# Side-chain substitutions in a minibinder against a Zunongwangia lipocalin-like protein

A methionine, set in a strand among leucine, isoleucine and tyrosine side chains, marks the site studied here on a lipocalin-like domain-containing protein from Zunongwangia. The binder has 65 residues in three helices, and its second helix lies across this patch. Every complex is modelled, so structures and binding outcomes alike are predictions, not measurements.

Target sequence: MKKLFLMPMLLVCFLVSSCGSDDDNDPKVSNNLSGTWEVSDVYYEGDANIGEMNYQFIGQSVSFDDYIFVFNNDGTFTSSGAYTAELTMIMNGQEYTIEEAVPYSSVSGNYSIVEDILYFETASEEQEVEIIELSSNRMILNVSGSAALTGGLEGIANVDVMEITLQKQ

Starting binder: SYEEQVAKKLSKMSMEQLPAIRLVLAFLLRIADENPDEYDPEDVEIVRRIYEAFRREIRERLRRQ

Predicted structure:
């Protein structure tokens, strides 16, 4: 009989601990993020394979078509726009270069910050990115860290670095 | 299954990563098409299937928006 009441108390303790952690991440405390940010640079590098043929790649933005993020004080965000990338593939000193538009339709959802991690939640996914730099007018995000293609995609493409630089309007 | 493993990996990728990697895969396929004697057709087919999986995942996420 007394042991039945102990189980409910343990569950409540877990719930309280989870709720308490959320309060430490008030977006108002991190006031620099709220606003409209224009993407001013997209850079990525890694390697990709066709069978045993390994290519190093470098992607570099060369122009933008209104690629923006809007972070609202209520913890919601939107992003929209596109950019054009120069992609260079390198194998055995041979370089292949193209320029292609990278279309990006509008996305919306919720965001939060815990220390140097920016969390995004949308209808389709949850992701976290590292804030490399955040000032009143500049932000650099590292989006490469968690997306290793292993298992069924192993050795096809690996992104070692992907950084996005934003400027506040 | 292989298809299910691929879909699971793609579902964890961001809308920033997916289009960039799709472009890399498209470029690999273009290099293979321009140099058909240098690549095993089976290796190219694997890249093509993964490229198509990226295209489908991007389309599905945009449709859900």
């Amino acid at each position: 009989m007394k042991k039945l009441f102990l189980m409910p108390m343990l569950l409540v303790c877990f719930l309280v601990s989870s709720c308490g952690s959320d309060d430490d991440n008030d977006p108002k405390v991190s006031n620099n993020l709220s606003g409209t940010w224009e993407v001013s640079d997209v850079y990525y590098e890694g390697d990709a394979n066709i069978g045993e043929m390994n290519y190093q790649f470098i992607g570099q933005s060369v122009s933008f078509d209104d690629y923006i993020f809007v972070f609202n004080n209520d913890g919601t965000f939107t992003s929209s726009g596109a950019y054009t990338a120069e992609l260079t593939m390198i194998m055995n000193g041979q370089e292949y270069t193209i320029e292609e538009a990278v279309p990006y339709s509008s996305v919306s959802g919720n965001y939060s910050i815990v220390e140097d991690i920016l969390y995004f939640e949308t209808a389709s996914e949850e992701q976290e990115v590292e804030i490399i730099e955040l000032s009143s007018n500049r932000m650099i995000l590292n989006v490469s860290g968690s997306a290793a293609l292993t298992g069924g995609l192993e050795g096809i493409a690996n992104v070692d670095v992907m950084e996005i630089t934003l400027q506040k309007q | 299954s292989y298809e299910e493993q691929v879909a699971k990996k793609l579902s964890k990728m961001s809308m920033e990563q997916l289009p960039a990697i799709r472009l890399v895969l498209a470029f690999l396929l273009r290099i293979a098409d321009e140099n058909p004697d240098e690549y095993d057709p089976e290796d190219v087919e694997i890249v093509r299937r993964i490229y198509e999986a990226f295209r489908r995942e991007i389309r599905e996420r945009l449709r859900r928006q």

Each variant is built on the running best, initially the starting binder, and compared with it. Substitutions and numbered positions refer to the binder. Three-letter names, such as Met89 for that methionine, belong to the target unless marked as the binder's.

## Helix 2 and its adjoining loops

Glutamine 17 to methionine with isoleucine 21 to tyrosine, both in helix 2, gives a probable improvement in binding. The glutamine's hydrogen bond to the Val143 backbone is exchanged for methionine packing against Val143, Ser144, Val159 and Met162. The isoleucine touches only Val159, whereas the tyrosine also reaches Leu153, Ala157 and Asn158 and hydrogen-bonds to the Val159 backbone. Broader coverage of a largely nonpolar surface may explain the gain, though neither substitution is isolated. Both are carried forward.

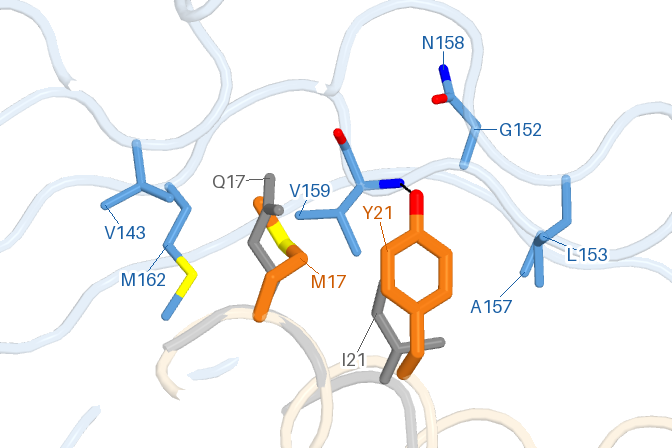
Glutamine 17 to methionine and isoleucine 21 to tyrosine near Val143, Leu153, Val159 and Met162, with old side chains gray, new ones orange and target residues blue. Here and below, any dashes link polar atoms that lie close in one sampled model; the text goes by what most predictions agree on, which may be fewer bonds.

The variant with serine 14 to leucine and methionine 17 to arginine is set against the running best, and its predicted binding is far inferior. In the loop before helix 2, the leucine keeps the serine's partner, Gln127, and adds Val143 and Ile164. The arginine abandons the methionine's contacts for Tyr67, Ser79, Ser80 and backbone hydrogen bonds to Gly81 and Ser105. A charged group plausibly fits poorly among the methionine's nonpolar neighbors, and the pair is discarded.

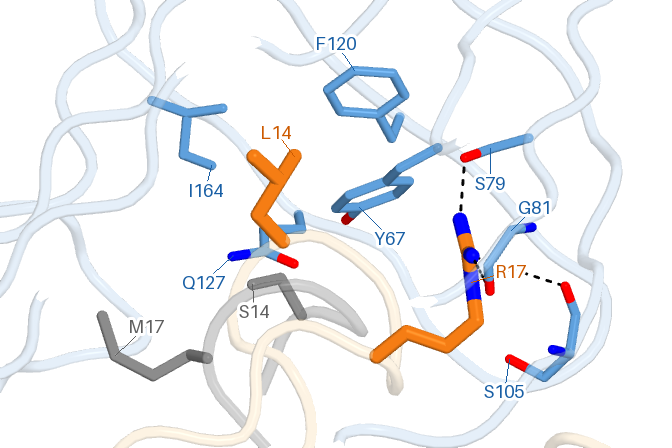
Serine 14 to leucine and methionine 17 to arginine near Tyr67, Ser105, Gln127 and Ile164, with the old binder laid onto the new pose.

For glutamate 16 to methionine with phenylalanine 27 to leucine, the computed outcome is positive for binding. At loop position 16, the glutamate packs only on Ile164, while the methionine also meets Phe69, Phe120 and Val143, a hydrophobic cluster that should welcome an uncharged chain. In helix 2, the leucine retains the phenylalanine's contacts with Leu87, Met89 and Tyr96 through Ile98. The binder's Leu23 also gains Ala85, perhaps because the helix seats differently. This variant becomes the running best.

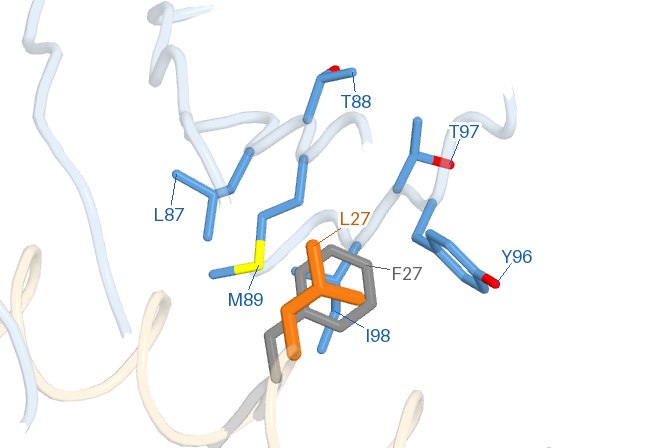
Phenylalanine 27 to leucine against Leu87, Met89, Tyr96 and Ile98.

Tyrosine 21 to phenylalanine with leucine 27 to methionine produces a large probable impairment. Without the hydroxyl, position 21 loses its hydrogen bond to Val159 and its contacts with Leu153 and Asn158, while picking up Phe57. The methionine touches the same residues as the leucine. Helix 1 also loses hydrogen bonds to the Gly152 and Glu154 backbone. The cost could arise from either substitution, and neither is kept.

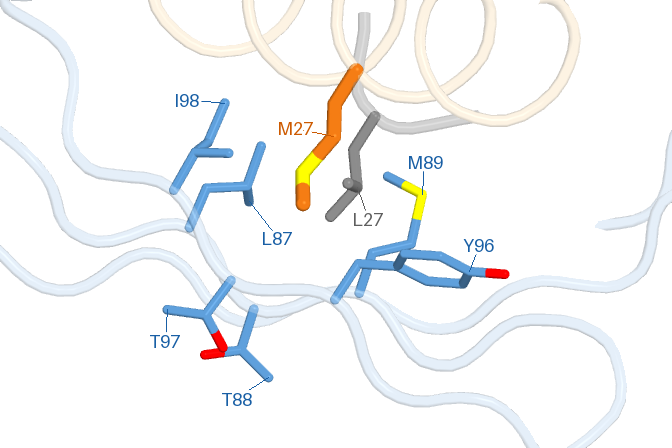
Leucine 27 to methionine against Leu87, Met89, Tyr96 and Ile98.

Set against the running best, the variant with leucine 27 to phenylalanine and asparagine 35 to aspartate shows inferior predicted binding. Position 27 again keeps its partners, but the binder's Leu23 loses Ala85 and Ile98. In the following loop, the asparagine only grazes Tyr96 and the aspartate has no lasting contact. The earlier gain in the opposite direction suggests that leucine fits better than the bulkier ring, although the added charge may contribute. The running best stands.

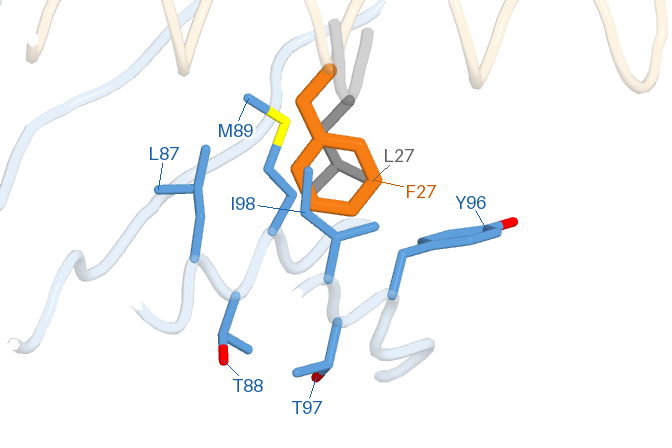
Leucine 27 to phenylalanine beside Leu87, Met89, Tyr96 and Ile98.

## Helix 1, Tyr96 and the Val159 patch

The computed outcome for lysine 12 to arginine with glutamate 34 to isoleucine is flat for binding. In helix 1, the lysine's packing on Ala148 gives way to a glancing arginine contact with Leu149. In helix 2, the isoleucine rests on Tyr96, which the glutamate scarcely reaches. These changes may offset each other or simply matter little, and they are not adopted.

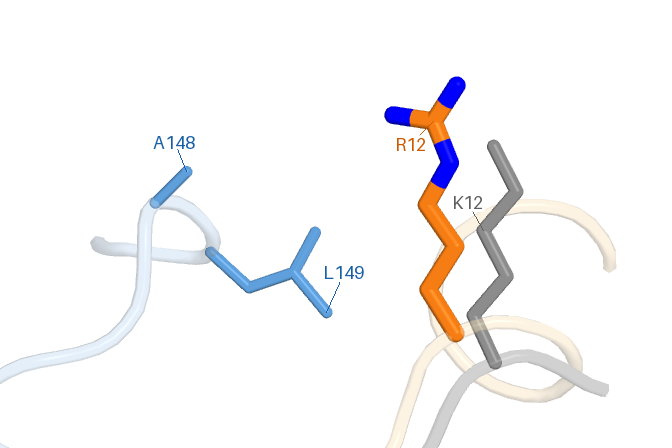
Lysine 12 to arginine near Ala148 and Leu149.

Lysine 12 to phenylalanine with isoleucine 31 to leucine brings a probable impairment. The phenylalanine gives up Ala148 and finds no stable partner. In helix 2, the leucine keeps Tyr55 and Tyr96 but trades Met89 for Met91, and the binder's Val24 loses Met89 too. Since the preceding variant tolerates losing Ala148, altered packing around Met89 is the likelier cause, though unproven. The pair is dropped.

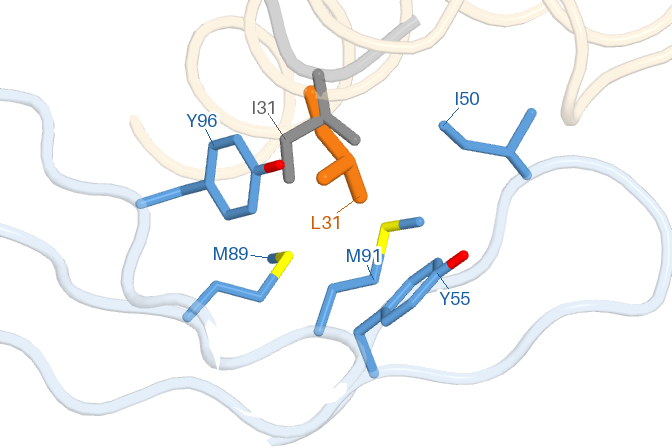
Isoleucine 31 to leucine among Tyr55, Met89, Met91 and Tyr96.

The variant with tyrosine 2 to phenylalanine and tyrosine 21 to isoleucine is indistinguishable from the running best in predicted binding. In helix 1, position 2 loses its hydrogen bond to the Glu154 backbone and its packing on Ile156. Position 21 falls back to Val159 alone. The contacts do not explain why so little changes, but the result implies that neither tyrosine is essential and that the binder's Met17 may account for much of the first gain. The running best is retained.

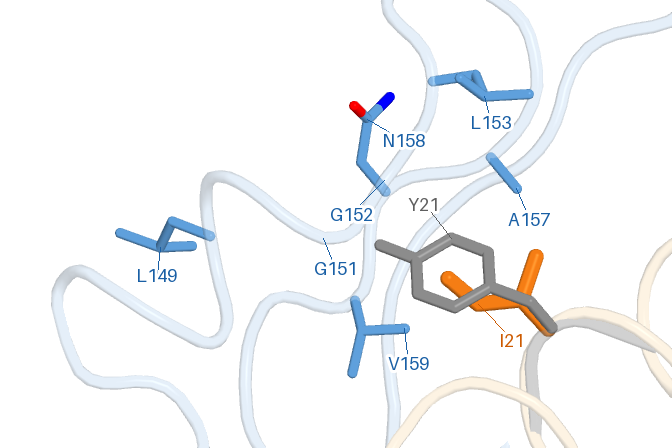
Tyrosine 21 to isoleucine near Leu153, Ala157, Asn158 and Val159.

With tyrosine 21 to glutamate and leucine 62 to alanine, the computed outcome is negative for binding. The glutamate touches only Val159, just as the tolerated isoleucine does, so its charge may be more troublesome than its limited reach. In helix 3, the alanine loses the leucine's packing on Pro103 and Ser105, another possible cost. Neither is carried forward.

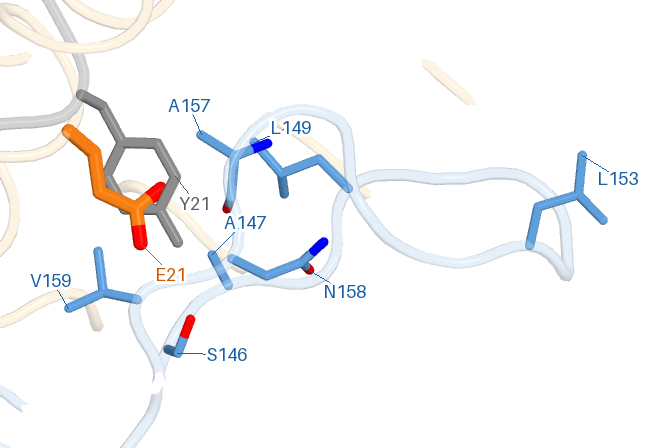
Tyrosine 21 to glutamate near Leu149, Leu153, Ala157 and Val159.

## The central strands

Alanine 26 to glycine with leucine 28 to valine, both in helix 2, is a probable impairment. The alanine's faint contact with Ile98 disappears. The shorter valine holds Ile50 and Met89 but no longer reaches Ala48, Asn49 or Tyr55. Thinner packing is a plausible cause, compounded by the low helix propensity of both new residues. The variant is set aside.

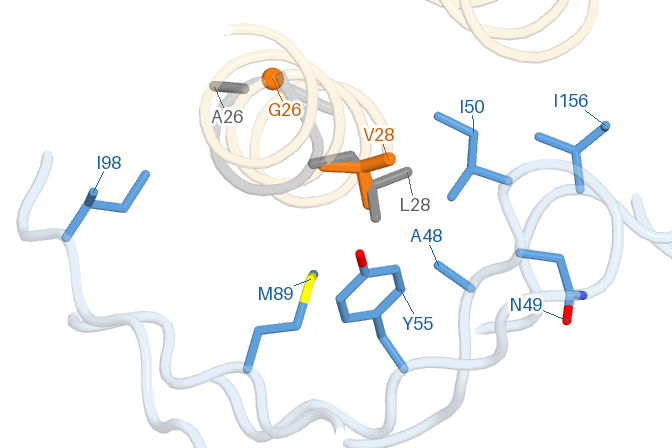
Alanine 26 to glycine and leucine 28 to valine near Ala48, Ile50, Tyr55, Met89 and Ile98.

The variant with alanine 20 to phenylalanine and leucine 23 to valine, again in helix 2, is predicted to bind less well than the running best. The ring adds Phe57, Leu87 and Val159 to the alanine's contact with Tyr44. However, the valine keeps only Leu87 and Glu100, losing Ala85 and Ile98, and the binder's Tyr21 loses its hydrogen bond. Bulk at position 20 may displace its neighbors, or the valine may be too short. Both are discarded.

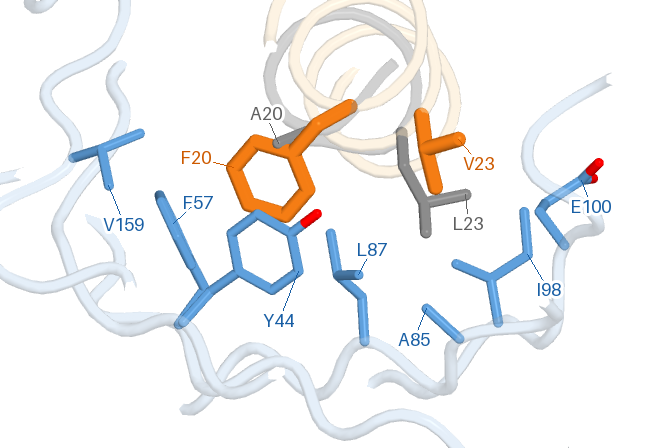
Alanine 20 to phenylalanine and leucine 23 to valine among Tyr44, Phe57, Ala85, Leu87 and Ile98.

## Helix 3 and the contacts around Leu153 and Val159

For tyrosine 2 to methionine with arginine 61 to glutamate, the computed effect on binding is negative. The methionine keeps neither Glu154 nor Ile156. In helix 3, the charge reversal removes a salt bridge with Glu125, and the binder's Leu62 loses Ser105. Because an earlier variant sheds the same position 2 contacts without penalty, the reversal near an acidic residue is the more likely cause. The running best is unchanged.

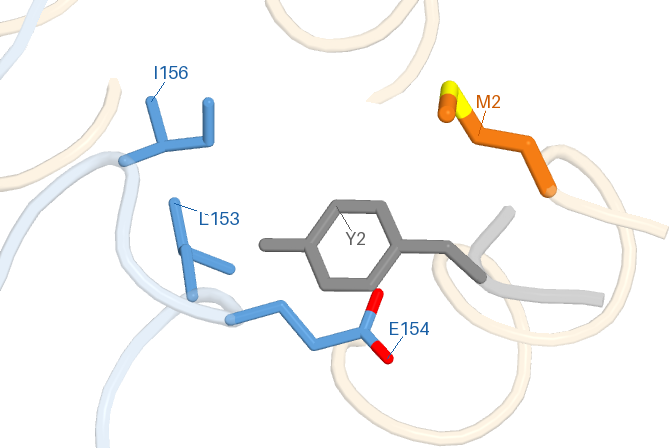
Tyrosine 2 to methionine near Leu153, Glu154 and Ile156.

Tyrosine 39 to phenylalanine with isoleucine 50 to valine is a probable wash. In the loop before helix 3, the phenylalanine cannot hydrogen-bond to Tyr55 but packs against it and Met91, while keeping the target's Ile50 and Met53. In helix 3, the valine loses Ile156 and only brushes Leu153. Ring packing may be enough at position 39, but the pair is not adopted.

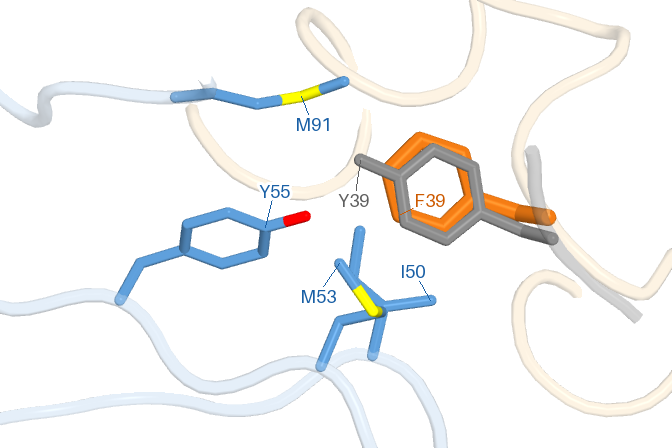
Tyrosine 39 to phenylalanine among the target's Ile50, Met53, Tyr55 and Met91.

Compared with the running best, the variant with tyrosine 21 to tryptophan and isoleucine 50 to leucine has inferior predicted binding. The tryptophan covers the tyrosine's partners without its hydrogen bond, and the leucine adds Leu153 to Ile156. Helix 1 loses its hydrogen bonds to Gly152 and Glu154. The tolerated isoleucine 21 variant lacks all these bonds too, so the contacts leave the decline unexplained, although crowding by the larger ring is possible. Neither substitution is kept.

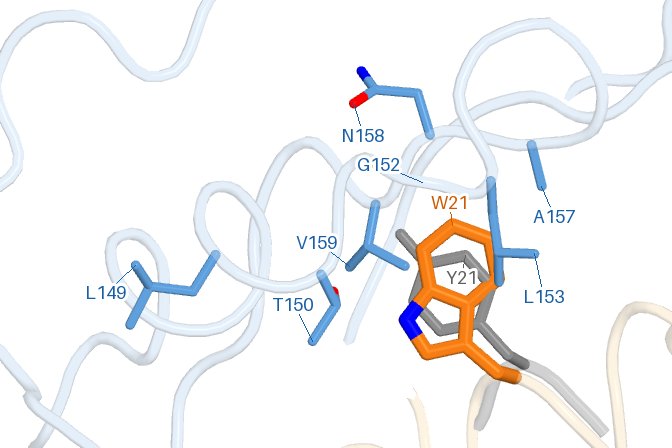
Tyrosine 21 to tryptophan near Gly152, Leu153, Asn158 and Val159.

Proline 19 to valine with alanine 20 to methionine, early in helix 2, gives a computed outcome that is negative for binding. The valine preserves the Val102 contact, and the methionine adds Val159 to Tyr44. Meanwhile, the binder's Met16 loses Phe69, its Met17 loses Val159 and its Tyr21 loses Asn158. As with phenylalanine, a larger residue at position 20 appears to disturb nearby packing, though removing the proline may also matter. The pair is dropped.

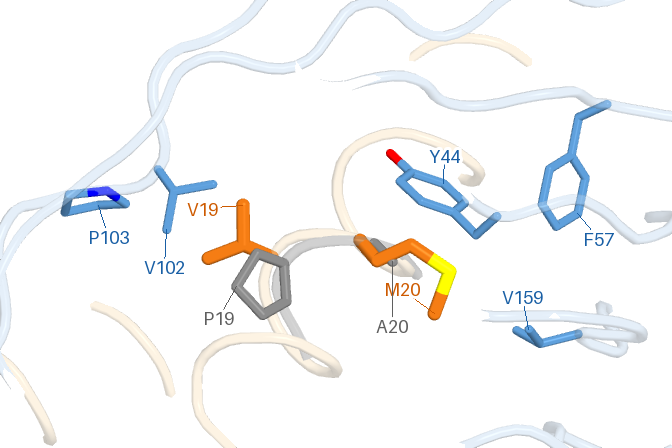
Proline 19 to valine and alanine 20 to methionine near Tyr44, Phe57, Val102 and Val159.

Lysine 9 to glutamate with arginine 30 to glutamine probably leaves binding about the same. In helix 1, the glutamate replaces the lysine's hydrogen bond to the Gly152 backbone with bonds to the Gly151 and Gly152 backbone, and it packs on Thr150. In helix 2, the glutamine bonds to the Thr97 backbone as the arginine does. Backbone offers both donors and acceptors, which may explain the indifference to charge. The running best stays.

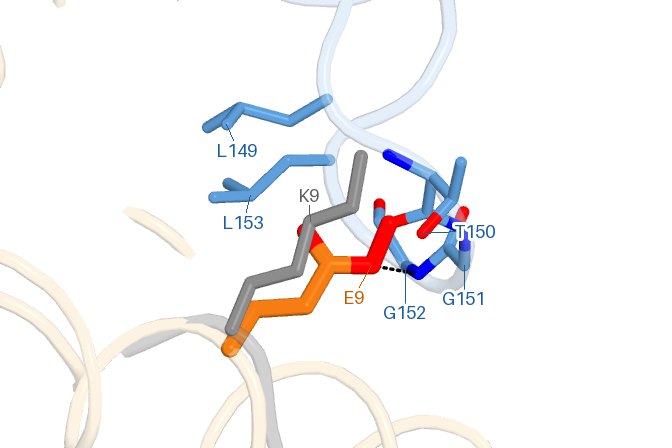
Lysine 9 to glutamate beside Thr150, Gly151 and Gly152.

## The assembled interface

The best design overall combines glutamate 16 to methionine, glutamine 17 to methionine, isoleucine 21 to tyrosine and phenylalanine 27 to leucine. Its predicted binding is far better than that of the starting binder, and its interface is modelled with confidence.

Final binder: SYEEQVAKKLSKMSMMMLPAYRLVLALLLRIADENPDEYDPEDVEIVRRIYEAFRREIRERLRRQ

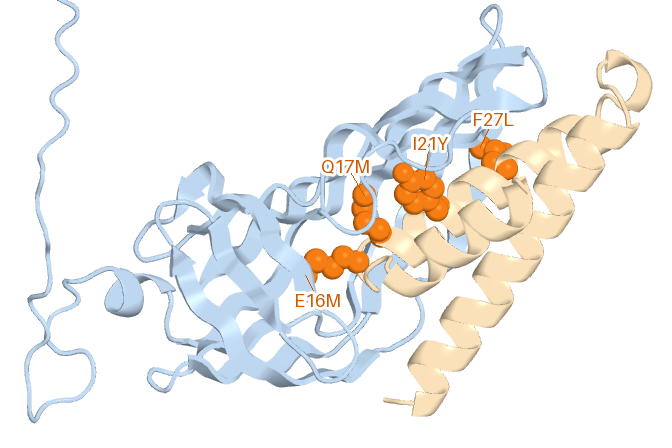
The whole final complex, with the target pale blue, the binder pale orange and side chains that differ from the start as orange spheres.

The predictions favor a fitted hydrophobic face along helix 2 and the loop before it, though the paired substitutions leave individual contributions uncertain. Methionines at positions 16 and 17 suit the nonpolar cluster around Phe69, Phe120, Val143 and Met162. Leucines at 23, 27 and 28, with valine at 24 and isoleucine at 31, cover the strands around Met89. Position 20 appears to need a small residue, and position 21 accepts tyrosine or isoleucine. Arginine 61 and leucine 62 seem worth keeping near Glu125 and Pro103, while positions 9, 30, 34 and 39 look more permissive.

The models argue against charge at 17 or 21, phenylalanine or tryptophan at 21, phenylalanine or methionine at 20 or 27, shorter side chains at 23 or 28, and an acid facing Glu125.